User: The target is the allosteric (dimerisation) domain of 2-isopropylmalate synthase LeuA from an Actinomycetes bacterium, and the binder is a 94-residue minibinder.

Target: MTHQLYFKVCGYKVVSERSTREGARVQAIVEVEVARAFVRRAATGVGPVHALDNALRLCLEERFPEIEGVRLSDYRVSVVDAADGTGARVKVLVEAADGHGRWAAERTSPNILEASFEALCETAATGIERGRSILAGSNGLDKRAAS

Starting binder: SERRRRVLKKFIKLLVDIVKDLAYDDPALYELGEEMAVSDEELDGMSEEELDELLDESIAKFRDFVDSNPDVSENTREVLERFEEIVEKWRANN

Co-folded model of the target and the binder:
């Protein structure tokens, strides 16, 4: 819900990048729709969540510079029973923070990449919303003082 | 049975994906996850017995890593223990 106010997810992809002497590293490619334009960006990371977060931020930073003030402060994984005996599901909690507080999003899926990316998108959107609200409050105070 | 084969494949794939994802806290886990990875084609070619053994081997690799690395995050330890518990419970009922 919250992220749909700012962007729509078109897709993502996670691949390993092989390096002969540097070890394995991860590349993520993220595509979103922002203001009716499609934005597709790639980034690397030490693991899938890090790479996805980096790529998502690159997709959002031009339109939403507020994201620069948002950082991931925690990431937790829990394995949960599938009620119907079909295996297990993964619950992912992503916590983010800015200079004014912390917030979290939680998603559950049999696909950990899906749960992780959905949670990242929600925390990013909340961070954008928070940054815009702070700016709007500052502008109101400035305008009131000038008038 | 084919149902058991399907669930065993899901467990193996989920474990590999989880281990790779835990690299967020414990970066060495990414390489372990790459070593554990098995393609869908390889899994589809395995018997139920082979899948059952691969699941055990995969869990053992993750457990050996955790036992050998006391610095791993609390979340990594919790994930291993919970995954083992869920597999054990599933096997007891199937």
């Amino acid at each position: 819900m919250t992220h749909q106010l700012y962007f729509k997810v078109c897709g993502y992809k996670v691949v390993s990048e092989r390096s002969t002497r540097e070890g394995a590293r991860v590349q993520a490619i993220v595509e979103v729709e922002v203001a009716r334009a499609f934005v597709r960006r790639a980034a690397t990371g030490v693991g899938p969540v890090h790479a996805l977060d980096n790529a998502l931020r690159l997709c959002l930073e031009e339109r939403f510079p507020e994201i620069e003030g948002v950082r991931l402060s925690d990431y937790r994984v829990s394995v949960v029973d599938a009620a119907d005996g079909t295996g297990a599901r993964v619950k992912v909690l992503v916590e983010a923070a800015d200079g004014h507080g912390r917030w979290a999003a939680e998603r559950t899926s049999p696909n950990i990449l899906e749960a992780s990316f959905e949670a990242l998108c929600e925390t990013a959107a909340t961070g954008i919303e928070r940054g815009r609200s702070i700016l709007a409050g500052s502008n109101g105070l400035d305008k009131r003082a000038a008038s | 049975s084919e149902r058991r084969r399907r669930v065993l494949k899901k467990f193996i794939k989920l474990l590999v994906d989880i281990v790779k994802d835990l690299a967020y806290d414990d970066p060495a886990l990414y390489e372990l996850g790459e070593e554990m990875a098995v393609s869908d084609e390889e899994l589809d070619g395995m018997s139920e017995e082979e899948l059952d053994e691969l699941l055990d081997e995969s869990i053992a690799k993750f457990r050996d890593f955790v036992d050998s690395n006391p610095d791993v995050s609390e979340n990594t330890r919790e994930v291993l223990e919970r995954f083992e518990e869920i597999v054990e419970k599933w096997r007891a009922n199937n």

Where do they meet?

Model: The site spans target strands, including residues 72–81, the helices around V49 and I112, and the G85–G87 loop. Binder helices 1, 2 and 5 lie against it. All structures and binding effects here are computed, with no experimental test.

User: Should I prioritize R82→Q when choosing which binders to make?

Model: Yes, predicted binding rises. In helix 5, both arginine and glutamine pack against target V79 and hydrogen-bond to its backbone, so the contacts leave the gain unexplained. This becomes the best design so far.

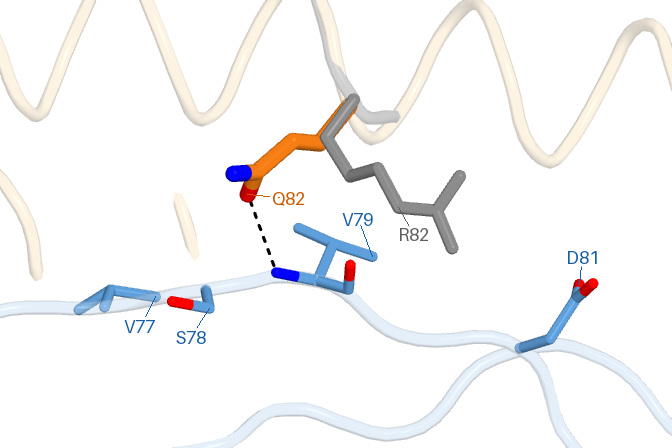
R82→Q near target S78 and V79, with the old side chain gray, the new one orange and target residues blue. Here and below, any dashes link polar atoms that lie close in one sampled model; a bond that most other predictions lack is treated as absent in the text.

User: Does Y30→A bring about stronger binding than the best design so far?

Model: No, modelled binding weakens. The helix 2 tyrosine hydrogen-bonds to target S16 and rests on V26 and P48, whereas alanine only grazes target A24 and V46. Losing both ring and hydroxyl probably explains the drop, so Y30 stays.

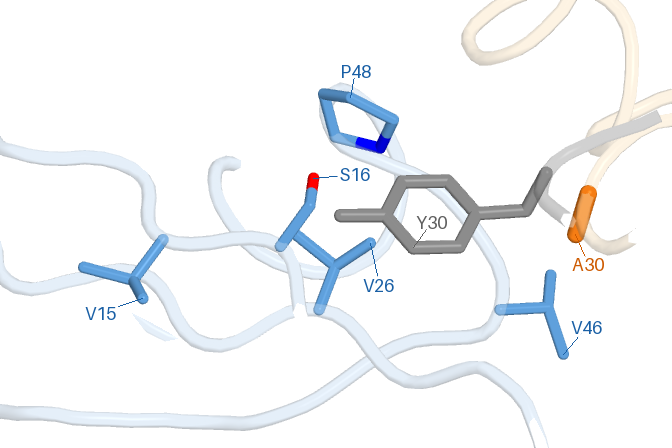
Y30→A with target S16, V26 and P48.

User: I'm curious whether G45→A leaves the target bound more firmly.

Model: No, about as firmly in the prediction. Neither residue at this helix 3 position makes lasting contact with the target, and the glycine is kept.

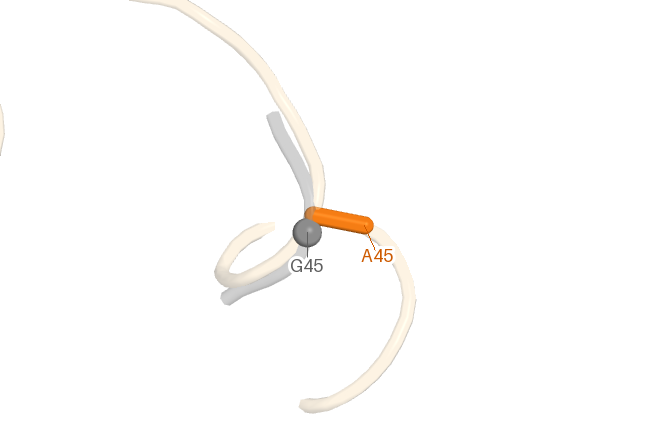
G45→A, with no target residue close enough to draw.

User: Would the Q82→K variant bind less well than the best design so far?

Model: Yes, it is expected to bind less well. Lysine still touches target V79 but loses the backbone hydrogen bond. Arginine has that bond and also trails glutamine, so a neutral hydrogen-bonding group may suit this spot better than a positive one. Q82 stays.

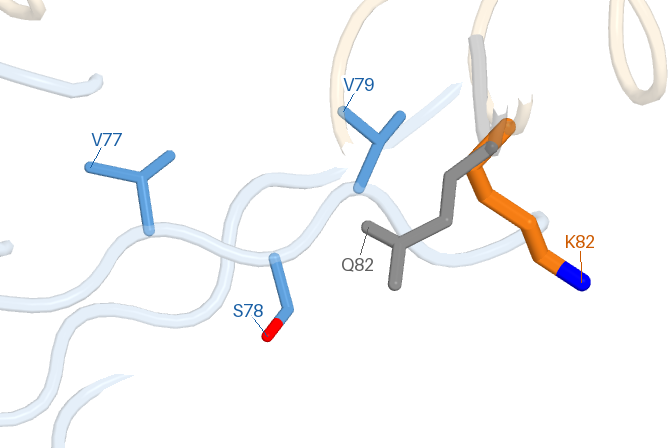
Q82→K beside target V77, S78 and V79.

User: Is K10→R worth prioritizing?

Model: Not particularly, as computed binding is about unchanged. In helix 1, lysine only brushes target T86, while arginine hydrogen-bonds to its backbone. A bond to a loop may have to compete with water, which could explain the lack of benefit. K10 is retained.

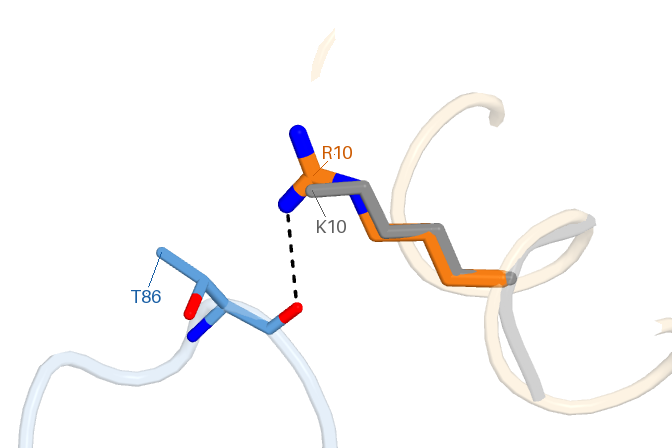
K10→R next to target T86.

User: Does Y24→F strengthen binding?

Model: No, predicted binding roughly matches the best design so far. This helix 1 tyrosine lies against target V49 and Y75, and phenylalanine keeps those contacts while adding H50 and L72. The hydroxyl seems dispensable, but the mutation is not carried forward.

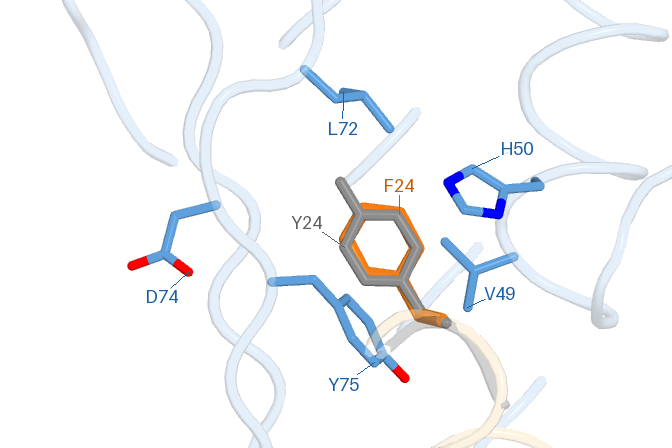
Y24→F among target V49, H50, L72 and Y75.

User: I wonder whether Y24→M gives a firmer hold.

Model: No, the modelled hold is much the same. Methionine covers target V49 and Y75 as tyrosine does, and also meets H50. A flexible hydrophobic chain can apparently replace the ring. Y24 remains.

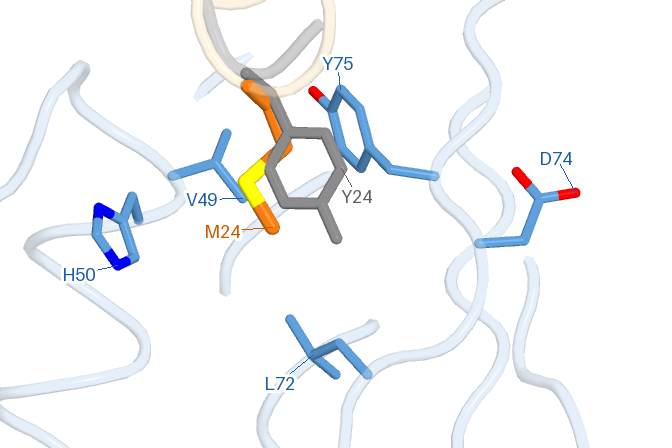
Y24→M with target V49, H50 and Y75.

User: Would L14→V bind less well?

Model: Yes, less well according to the prediction. Leucine reaches from helix 1 to pack on target A88 and V90, but the shorter valine only skims these and P110. It probably leaves a gap over this nonpolar patch, and L14 is kept.

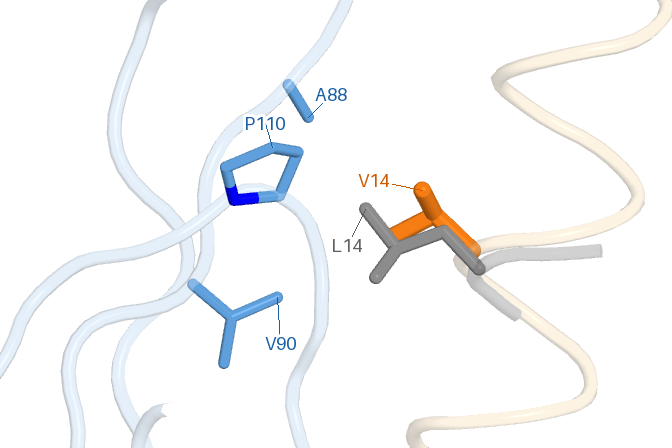
L14→V facing target A88, V90 and P110.

User: Should Y30→E be a priority?

Model: No, deprioritize it, because predicted binding falls. Glutamate gives up the hydrogen bond to target S16 and the packing on V26 and P48, making only glancing contact around target A24–V26 and G45–G47. As with alanine, the likely problem is that nothing replaces tyrosine's ring and hydroxyl. Y30 stays.

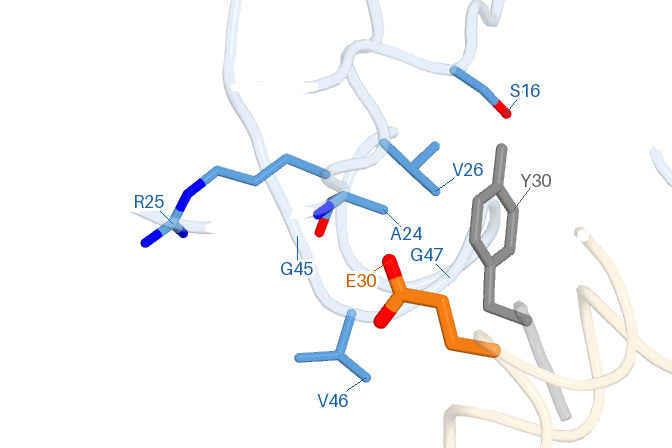
Y30→E near target S16, V26 and V46.

User: Does N75→F produce stronger binding?

Model: No, predicted binding is far weaker. The helix 5 asparagine sits against target R76 and V77 and hydrogen-bonds to the V77 backbone. With phenylalanine, the binder has no reliable placement, so new contacts cannot be described. The ring cannot supply that hydrogen bond and may be too bulky beside the strand. N75 is retained.

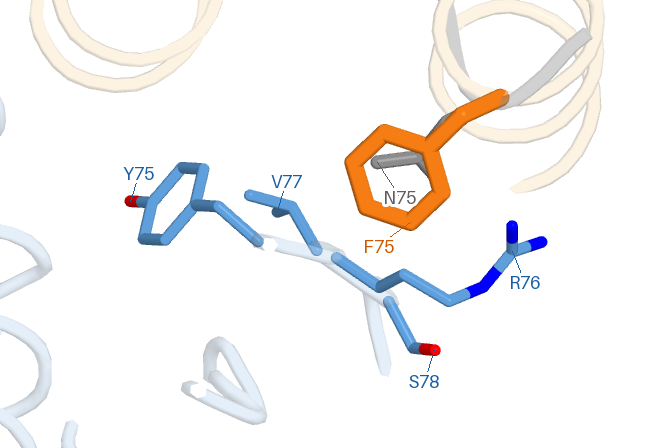
N75→F, laid onto the earlier design's pose, with target R76 and V77.

User: I'd like to know whether E53→A tightens binding.

Model: No, computed binding stays about level. This helix 4 position has no persistent target contact with either side chain, which presumably makes its charge unimportant. E53 remains.

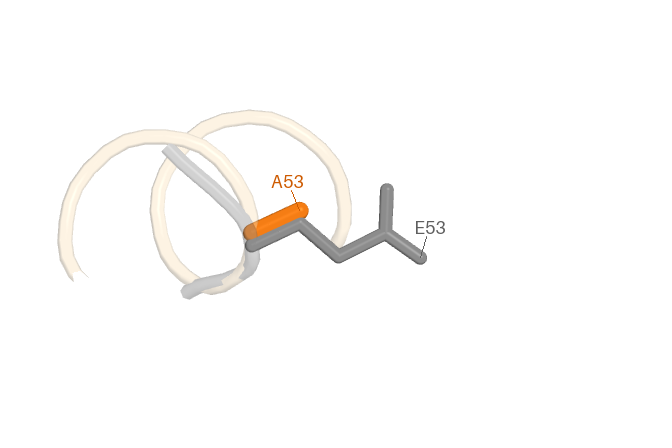
E53→A, with no target residue within drawing range.

User: Would D21→W bind less well than the best design so far?

Model: No, it is predicted to bind better. The helix 1 aspartate hydrogen-bonds to target Y75 and touches I112. Tryptophan gives up that bond but nestles among target V14, P48, V49, L52, I112, L113 and S116, while binder Y24 gains contact with target L72 and D74. Filling this mostly hydrophobic pocket probably outweighs the lost bond. The design with W21 and Q82 is now the best so far.

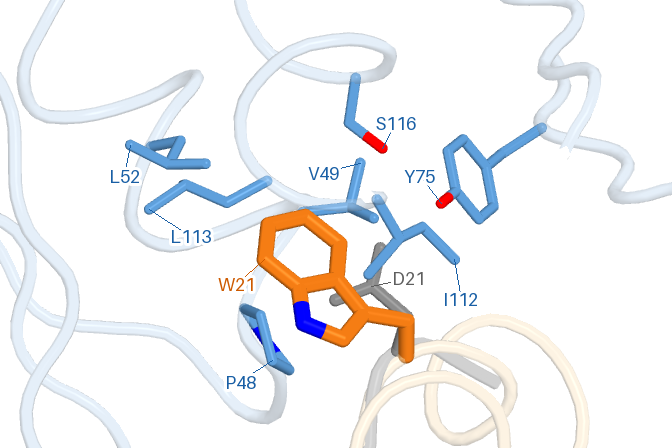
D21→W among target P48, V49, L52, Y75, I112, L113 and S116.

User: Should I put Y24→K high on my list?

Model: No, expected binding drops. Tyrosine now packs on target V49, H50, L72, D74 and Y75. Lysine keeps only H50 and Y75 of these, although its backbone hydrogen-bonds to target G47 and H50. Since phenylalanine and methionine are tolerated in the earlier design, hydrophobic coverage seems to be what matters. Y24 stays.

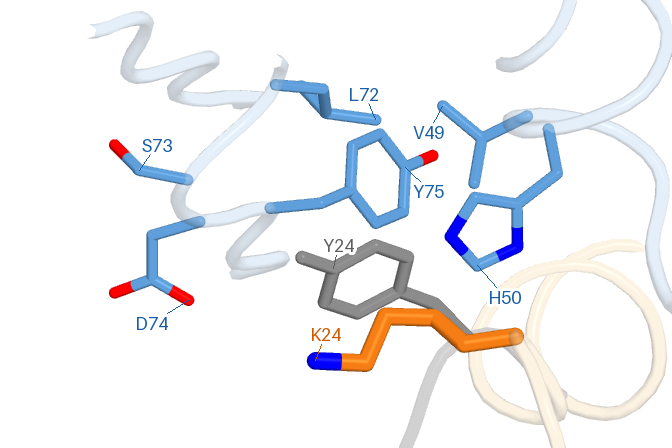
Y24→K with target V49, H50, L72, D74 and Y75.

User: Does W21→F make binding stronger?

Model: No, it is about equal in the model. Phenylalanine keeps tryptophan's pocket contacts except for target V14, suggesting that a smaller aromatic ring covers the important part. W21 is kept.

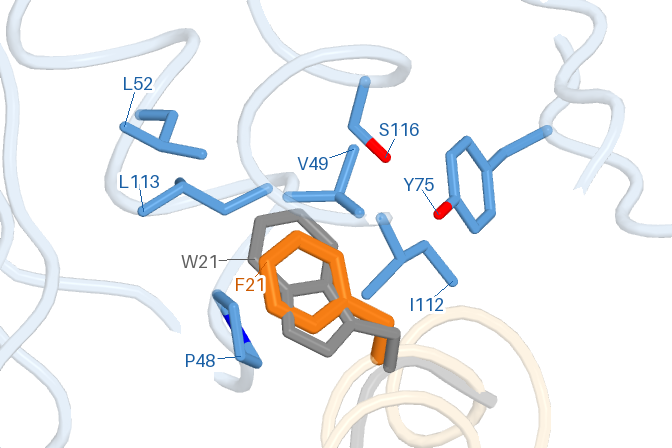
W21→F with target P48, V49, L52, I112 and L113.

User: I'm curious whether V7→L holds the target more firmly.

Model: No, it is predicted to hold about as firmly. Both side chains pack from helix 1 onto target T86. Binder W90 loses its hydrogen bond to the target G85 backbone, with no clear net cost. V7 remains.

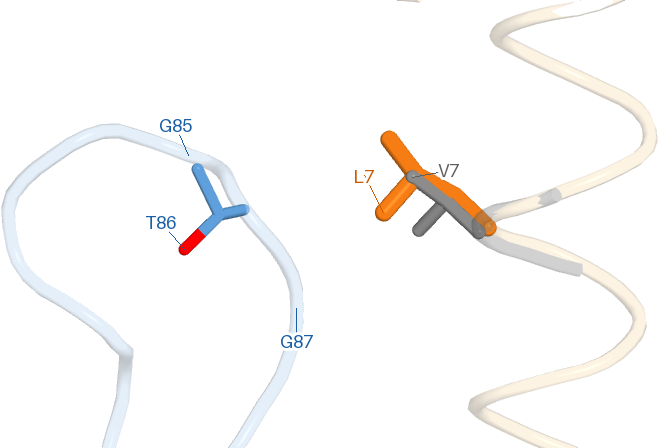
V7→L beside target G85, T86 and G87.

User: Would F83→I bind less well?

Model: No, about as well by prediction. Isoleucine in helix 5 rests on target V79 just as phenylalanine does, while binder Q82 shifts its packing from target V79 to S78. A ring appears unnecessary here, though the mutation is not adopted.

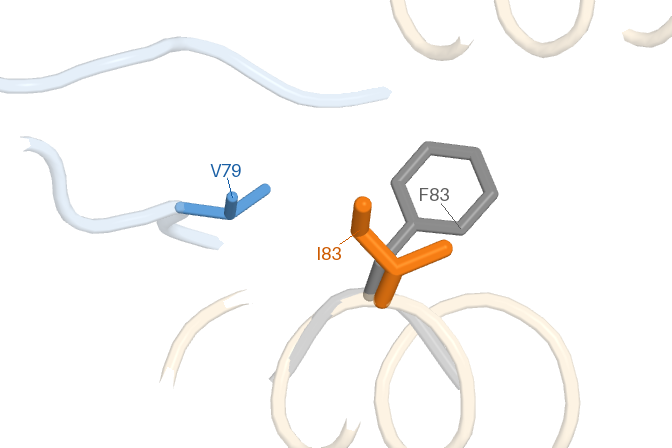
F83→I against target V79.

User: Which design is best overall?

Model: The one carrying R82→Q and D21→W. It is predicted to bind far better than the start, with a confidently modelled interface.

Final binder: SERRRRVLKKFIKLLVDIVKWLAYDDPALYELGEEMAVSDEELDGMSEEELDELLDESIAKFRDFVDSNPDVSENTREVLEQFEEIVEKWRANN

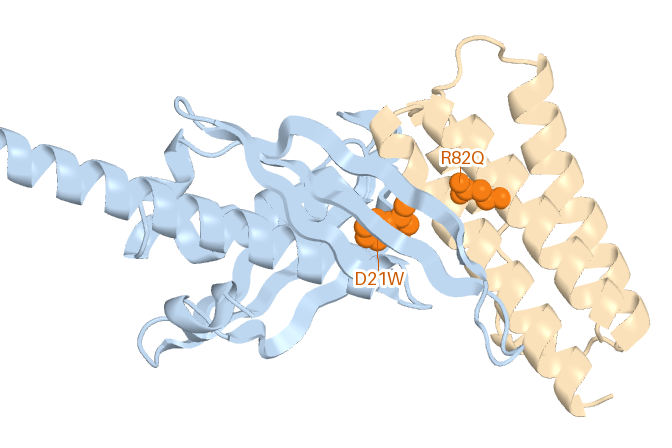
The final complex, with the target pale blue, the binder pale orange and the side chains that differ from the start as orange spheres.

User: What does this target want from a binder?

Model: The predictions favor hydrophobic packing from helix 1. Binder position 21 does best with tryptophan or phenylalanine in the pocket around target V49, L52 and I112. Position 24 accepts tyrosine, phenylalanine or methionine against target V49 and Y75, and position 14 benefits from leucine's reach to target A88 and V90. In helix 2, they favor tyrosine at 30, bonded to target S16.

Along helix 5, they favor neutral amides that hydrogen-bond to the target's backbone, with N75 meeting target V77 and Q82 meeting target V79. Position 83 takes phenylalanine or isoleucine, and the mutations tried at 7, 10, 45 and 53 matter little.

They argue against charged residues at 21, 24, 30 and 82, shorter side chains at 14 and 30, and above all phenylalanine at 75.